Student: What is the target, and where does the binder sit?

Tutor: It is a bacterial TfoX/Sxy family protein. The site is a methionine-rich patch of strands and loops, bordered by arginines and a lysine.

Student: The target sequence is: MAYDETLVVRVRQTLSEMGGADEISMMGGLCFMRGGNMACGVSGERLMVRLGNEAAAKAAKAEDVALLQIGGGRIARAFVTVDPASIADPSSLAAWVSRGVNFADRLPPKNR

The starting minibinder, 76 residues long, is: SDDEDDAEMTKLHFKYFDALALAILKGGSIPEVMKKIEKEIEELEKKYKNAKDGKKLYKEKIKLLKFYLKEAKKLQ

Structure prediction before any mutation:
Amino acid sequence: MAYDETLVVRVRQTLSEMGGADEISMMGGLCFMRGGNMACGVSGERLMVRLGNEAAAKAAKAEDVALLQIGGGRIARAFVTVDPASIADPSSLAAWVSRGVNFADRLPPKNR
Amino acid sequence: SDDEDDAEMTKLHFKYFDALALAILKGGSIPEVMKKIEKEIEELEKKYKNAKDGKKLYKEKIKLLKFYLKEAKKLQ
């Protein structure tokens, strides 16, 4: 199992209060999409959040936050991961999820 | 410049992440996305071999695209 399904349920429930999201399973995680743009996700036991390069670098200075590693030694500089202990509280989880949603909602929507 | 290189790598990263995500969500073709990745790798390998400067950026792009090709194979 590549990601914590309990955390996924928590994130899905949080997102349902923010207009929902499409879900895809890719790259070993579960990704929550807004308008075709990734907002956040779950990889292992950690929450992934799309913040953009500058905000991600700033957030990753905290001990419980790191830049997202995408395998092969590569870093997705626009994304962070957040330790499970730091998102155990529902309001803390919601705050992180909201940052990712806000970033994704500013991007042009993807159409088919 | 370094800022332009970072922008190019970010654009490439989201280009193929978004392409694979769209294929999954809307029923597109993973094999067609893979063909585009393979073609771009081939073109970058030619540029890398012939470059007098900028070899590092071409090499990083090739590494990223090979990673996405491997991930796309898992989706089939």

Tutor: All structures here, and all verdicts on whether binding rises, falls or holds, are computed rather than measured. Each step is built on and compared with the best design so far, the incumbent.

Student: In helix 1, binder Phe17 lies against target Met26, Met27, Cys31, Met33 and Met38, binder Ile24 meets target Ile24, and binder Lys26 has no steady partner. Evaluate Phe17Tyr, Ile24Val and Lys26Leu together: better binder, worse, or equivalent?

Tutor: A worse binder, by prediction. No reliable placement emerges, so contacts cannot tell us which substitution is responsible.

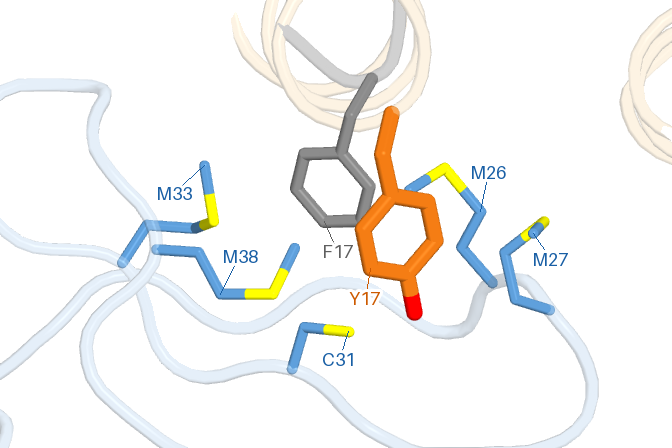
Phe17Tyr, with the old side chain gray, the new one orange, and target Met26, Met27, Cys31, Met33 and Met38 blue. The close-ups each come from a single predicted structure, whose polar contacts are dashed; the text counts only contacts that most of the models share.

Student: Binder Phe14 touches target Phe79, binder Glu71 touches target Met27, and the binder's loop residue Gly27 lacks a partner. How does binding shift, if at all, with Phe14Tyr, Gly27Trp and Glu71Ile?

Tutor: It is predicted to shift downward, with the docking uncertain. Losing a flexible glycine might strain the loop.

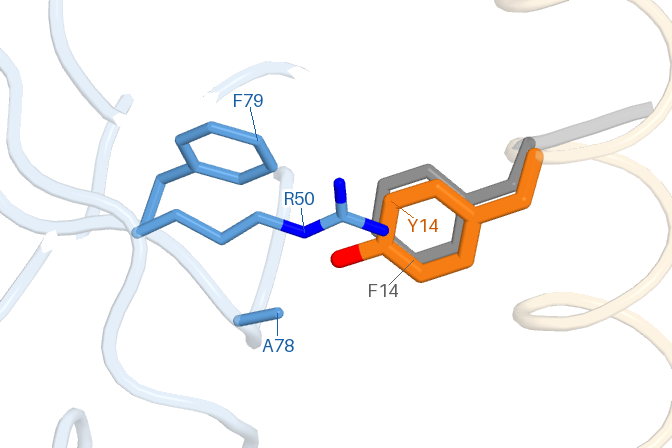
Phe14Tyr beside target Arg50 and Phe79.

Student: Binder Phe67, in helix 3, rests on target Met27. Say whether Phe67Lys, with Phe14Leu and Phe17Asn, hurts or helps.

Tutor: It hurts in the model, leaving no dependable pose. Removing three aromatic rings probably leaves the hydrophobic patch poorly covered.

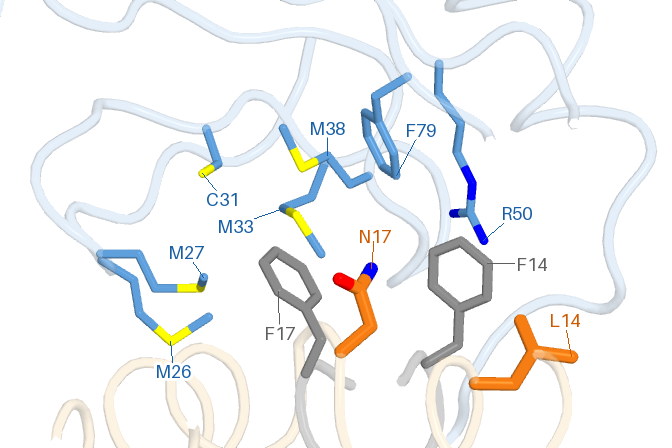
Phe14Leu and Phe17Asn near target Met26, Met38 and Phe79.

Student: Binder Phe67 and Glu71 share target Met27, while binder Gly28 makes no lasting contact. Rate Gly28Trp, Phe67Ile and Glu71Val: helps, hurts, or neutral?

Tutor: The set hurts predicted binding, and the complex is unresolved. Beta-branched isoleucine and valine may suit helix 3 poorly.

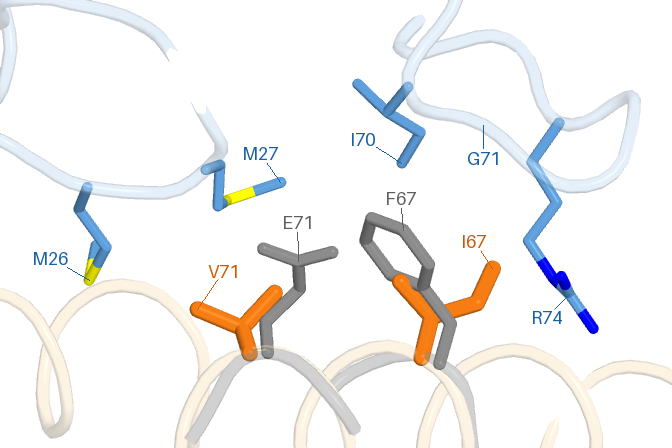
Phe67Ile and Glu71Val near target Met26 and Met27.

Student: Binder Ala21, a turn from Phe17, grazes target Ile24, Met26 and Met33. Characterise the outcome of Phe17Glu, Ala21Ser and Lys26Arg.

Tutor: Impaired binding is predicted, without a trustworthy structure. Burying a carboxylate among methionines would likely be costly.

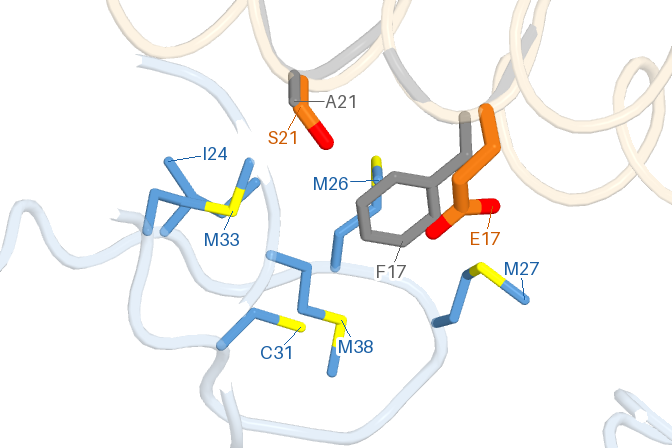
Phe17Glu and Ala21Ser facing target Ile24, Met26 and Met33.

Student: Binder Asp18 forms a salt bridge with target Lys110; binder Lys26 and Lys63 lack steady partners. Evaluate Asp18Gln, Lys26Asp and Lys63Tyr.

Tutor: A worse binder is expected, with no clear placement. The lost charge pair could contribute, but its effect isn't isolated.

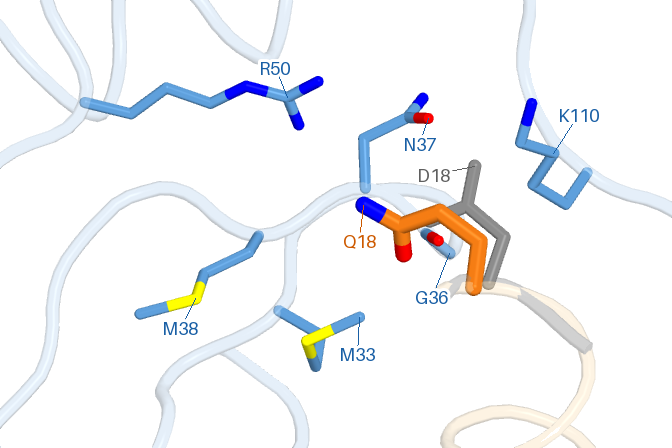
Asp18Gln near target Met38 and Lys110.

Student: The incumbent is still the starting design, with Phe17 among the target's methionines. How does binding shift with Phe17Tyr alone?

Tutor: Sharply upward in the prediction, making this the incumbent. The ring keeps target Met26, Met27, Cys31 and Met38, and trades Met33 for Ile24. Binder Asp5 and Asp6 also gain target Arg74, and binder Phe14 reaches target Met38. Tyrosine plausibly preserves aromatic packing while offering a hydroxyl to the patch's edge. The first step's loss therefore seems to involve Ile24Val, Lys26Leu or both.

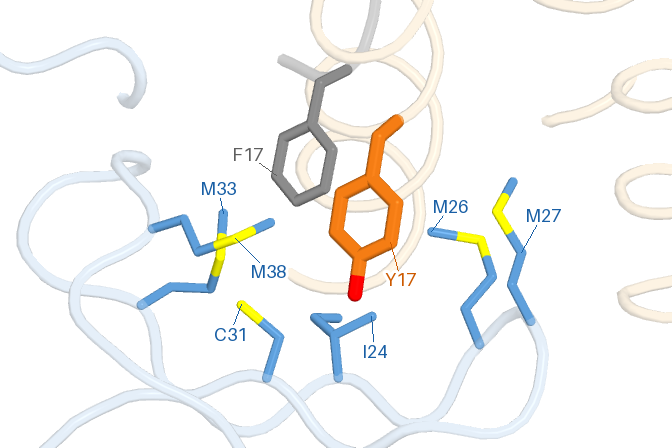
Phe17Tyr among target Ile24, Met26, Met27, Cys31 and Met38.

Student: Binder Asp3 skims target Arg77, and binder Asp6 pairs with target Arg74. Say whether Asp3Glu and Asp6Ser, with Tyr17Val, hurt or help.

Tutor: They hurt predicted binding badly, and no pose is convincing. Valine is probably too short to replace the ring, and serine cannot form a salt bridge.

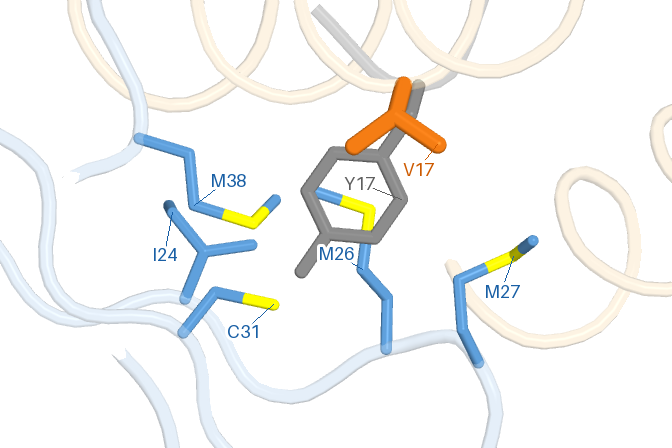
Tyr17Val facing target Met26, Met27 and Cys31.

Student: Binder Asp18 still pairs with target Lys110. Rate Asp18Tyr.

Tutor: It hurts greatly in the model. The binder sits differently, with the tyrosine just brushing target Gly28. A bulky neutral ring apparently fits poorly where the small acid sat.

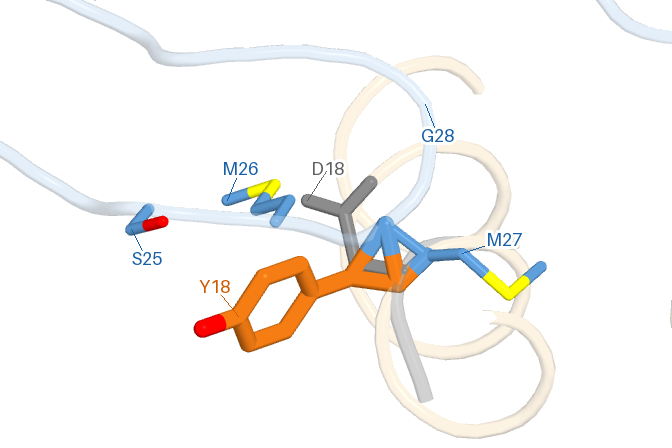
Asp18Tyr with target Met27 and Gly28.

Student: Binder Asp6 holds target Arg74, which binder Asp2 grazes, and binder His13 just reaches target Ile70. Characterise Asp2Gly, Asp6Lys and His13Gln.

Tutor: Severely impaired binding is predicted, with no settled placement. Removing two acids and adding lysine probably works against the target's arginine-bearing loop.

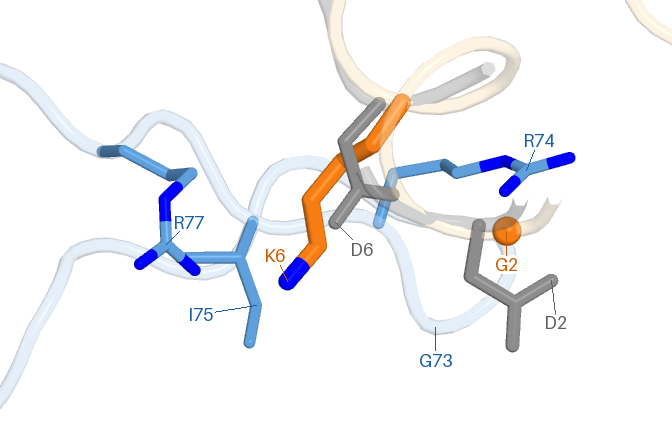
Asp6Lys and Asp2Gly near target Arg74 and Arg77.

Student: Binder Ala21 sits against target Ile24. Evaluate Ala21Gln.

Tutor: A worse binder, as modelled. The pose changes and glutamine finds no stable partner, suggesting that this spot has room only for something small.

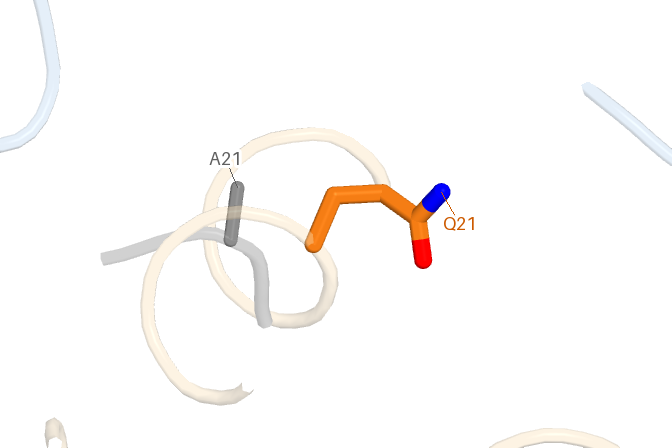
Ala21Gln, with no target residue close enough to draw.

Student: Binder His13 grazes target Ile70, binder Leu22 meets target Lys110 and Asn111, and binder Phe67 covers target Met27. How does binding shift with His13Trp, Leu22Asn and Phe67Gln?

Tutor: Upward, by prediction, and all three join the incumbent. The tryptophan lies against target Met27 and Ile70, the asparagine hydrogen-bonds to the backbone of target Gly36, and the glutamine keeps target Met27. Binder Glu71 also gains a hydrogen bond to that methionine's backbone. Broader packing and new polar bonds may both contribute.

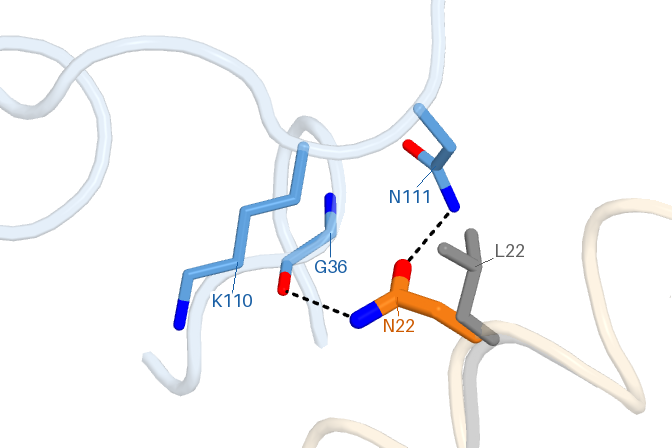
Leu22Asn near target Gly36, Lys110 and Asn111.

Student: Besides its packing, binder Tyr17 now hydrogen-bonds to the backbone of target Ile24. Say whether Tyr17Glu hurts or helps.

Tutor: It hurts computed binding heavily, leaving no credible pose. As a lone substitution, it is good evidence that this hydrophobic patch prefers a ring to a charge.

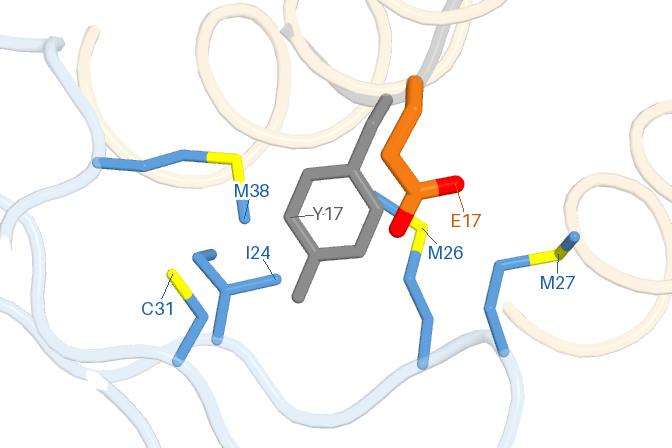
Tyr17Glu among target Ile24, Met26 and Met38.

Student: Binder Thr10 touches target Ile70 and Ala76; binder Phe14, target Met38, Ala76 and Phe79; and binder Leu20, target Met26. Rate Thr10Tyr, Phe14Tyr and Leu20Tyr.

Tutor: They hurt predicted binding greatly. Yet every tyrosine finds target partners: the first Ala76 and Phe79, the second Met38 and a hydrogen bond to Arg50, the third Met26. Meanwhile binder Ala21 loses target Ile24, and binder Asn22 loses its backbone bond. The added bulk may prevent the helix from seating closely.

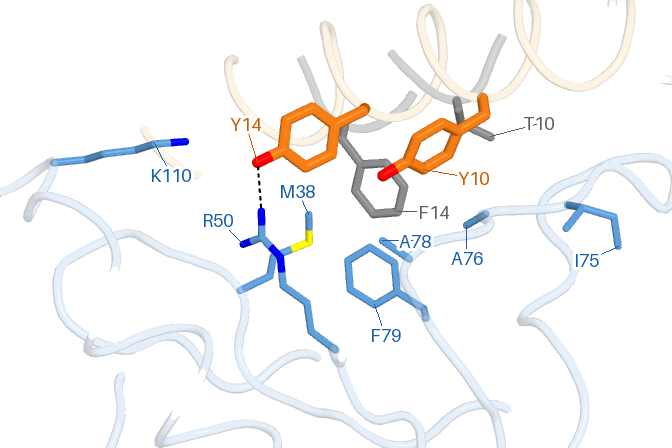
Thr10Tyr and Phe14Tyr near target Arg50, Ala76 and Phe79.

Student: Binder Asp5 only brushes target Arg74, Phe14 sits as before, and binder Ile24 meets target Ile24. Characterise Asp5Glu, Phe14Leu and Ile24Ala.

Tutor: Improved binding is predicted, and this becomes the incumbent. The glutamate forms a salt bridge with target Arg74, the leucine retains target Met38 and Phe79, and the alanine scarcely reaches its old partner. Binder Trp13 gains target Leu68 and Phe79. Perhaps the longer acid reaches better and leucine makes room for tryptophan, though neither is tested alone.

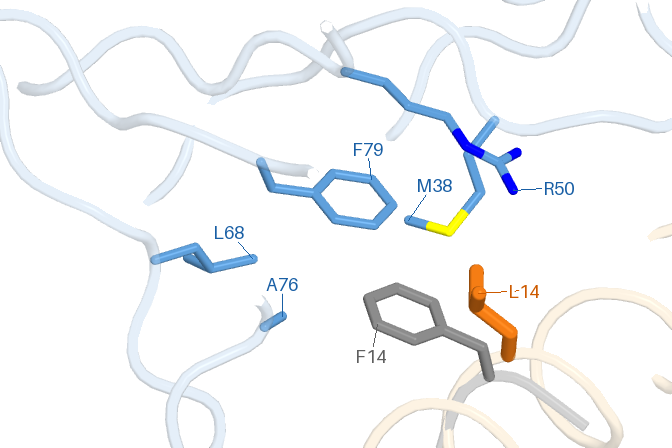
Phe14Leu beside target Met38, Leu68 and Phe79.

Student: Binder Asp18, Lys26 and Glu60 form salt bridges with target Lys110, Asp22 and Arg74, respectively. Evaluate Asp18Thr, Lys26Ser and Glu60Gln.

Tutor: About equivalent in the model, so the incumbent stays. Threonine and serine make only glancing contacts, but glutamine hydrogen-bonds to target Arg74 and the Gly72 backbone, and binder Leu14 and Ala21 gain packing. Those gains may offset the lost bridges, or the bridges may contribute little.

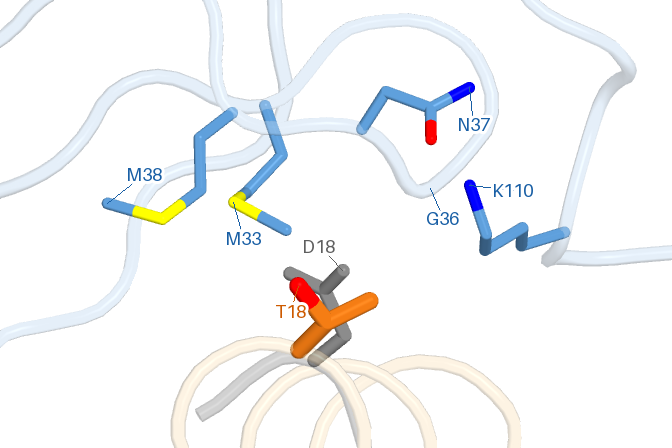
Asp18Thr near target Gly36, Met38 and Lys110.

Student: Binder Asp6 bridges target Arg74 and Arg77 and bonds to the Ile75 backbone. Binder Lys26 pairs with target Asp22, and binder Glu71 holds target Met26 and Met27. How does binding shift with Asp6Ile, Lys26Glu and Glu71Lys?

Tutor: Steeply downward, as computed, with no reliable complex. Stripping an acid from the arginines and reversing two charges probably spoils the electrostatic match.

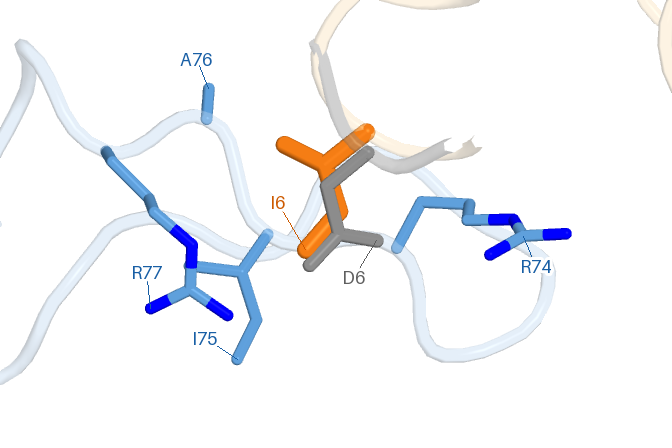
Asp6Ile beside target Arg74, Ile75 and Arg77.

Student: Binder Glu5, Asp18 and Gln67 meet target Arg74, Lys110 and Met27, respectively. Say whether Glu5Arg, Asp18Asn and Gln67Phe hurt or help.

Tutor: They are predicted to hurt badly, and the placement is uncertain. Repulsion between the new arginine and target Arg74 is one plausible cause.

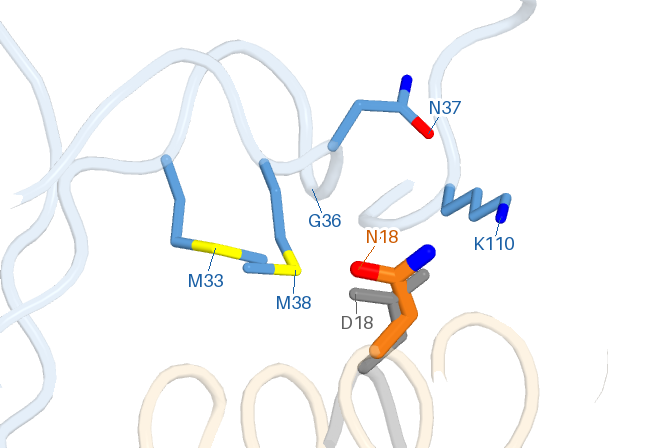
Asp18Asn near target Gly36 and Lys110.

Student: Binder Leu25 and Lys26 both meet target Asp22, and binder Asp18 retains target Lys110. Rate Asp18Ser, Leu25Phe and Lys26Arg.

Tutor: They hurt modelled binding severely. The binder shifts: serine meets target Gly28, arginine meets target Met1, and phenylalanine has no steady partner. Binder Asp6 and Asn22 lose their bonds to the target backbone. Since threonine was tolerated at position 18 in another combination, the bulkier replacements may share the blame.

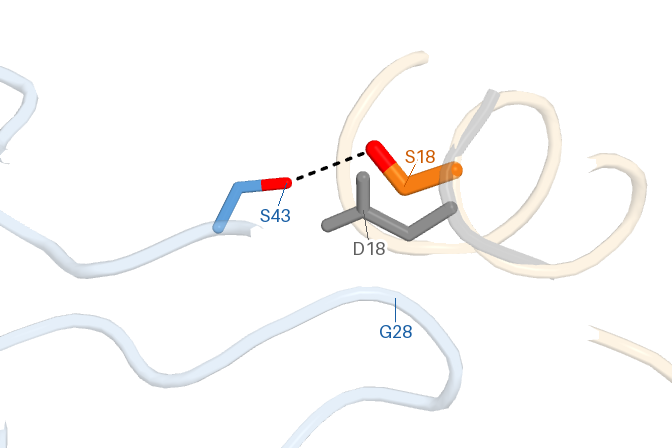
Asp18Ser with target Gly28 and Ser43.

Student: Which design is best overall?

Tutor: The one carrying Asp5Glu, His13Trp, Phe14Leu, Phe17Tyr, Leu22Asn, Ile24Ala and Phe67Gln. It is predicted to bind far better than the start, with a confidently modelled interface.

Its sequence is: SDDEEDAEMTKLWLKYYDALANAALKGGSIPEVMKKIEKEIEELEKKYKNAKDGKKLYKEKIKLLKQYLKEAKKLQ

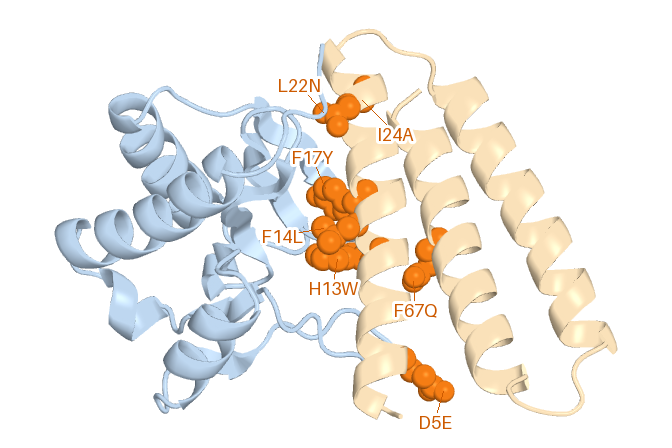
The final complex, with the target pale blue, the binder pale orange and the substituted side chains as orange spheres.

Student: What does this target want from a binder?

Tutor: The predictions favor a hydrophobic face on helix 1, centred on Tyr17 among the target's methionines; that tyrosine is the only gain traced to a single substitution. Binder Trp13 and Leu14 extend the face over target Met38 and Phe79, while a small Ala21 fits against target Ile24.

Around that core, they favor acids at binder positions 5 and 6 facing the target's arginine loop, and hydrogen bonds from binder Asn22 and Glu71 to the target backbone, with helix 3 covering target Met26 and Met27. Binder Asp18 suits target Lys110, although that bridge appears replaceable.

They disfavor a charged or small residue at binder position 17, a bulky ring at 18 and a longer side chain at 21. On evidence from combined substitutions only, they also disfavor positive charge at 5 or 6 and tyrosines crowded into 10, 14 and 20.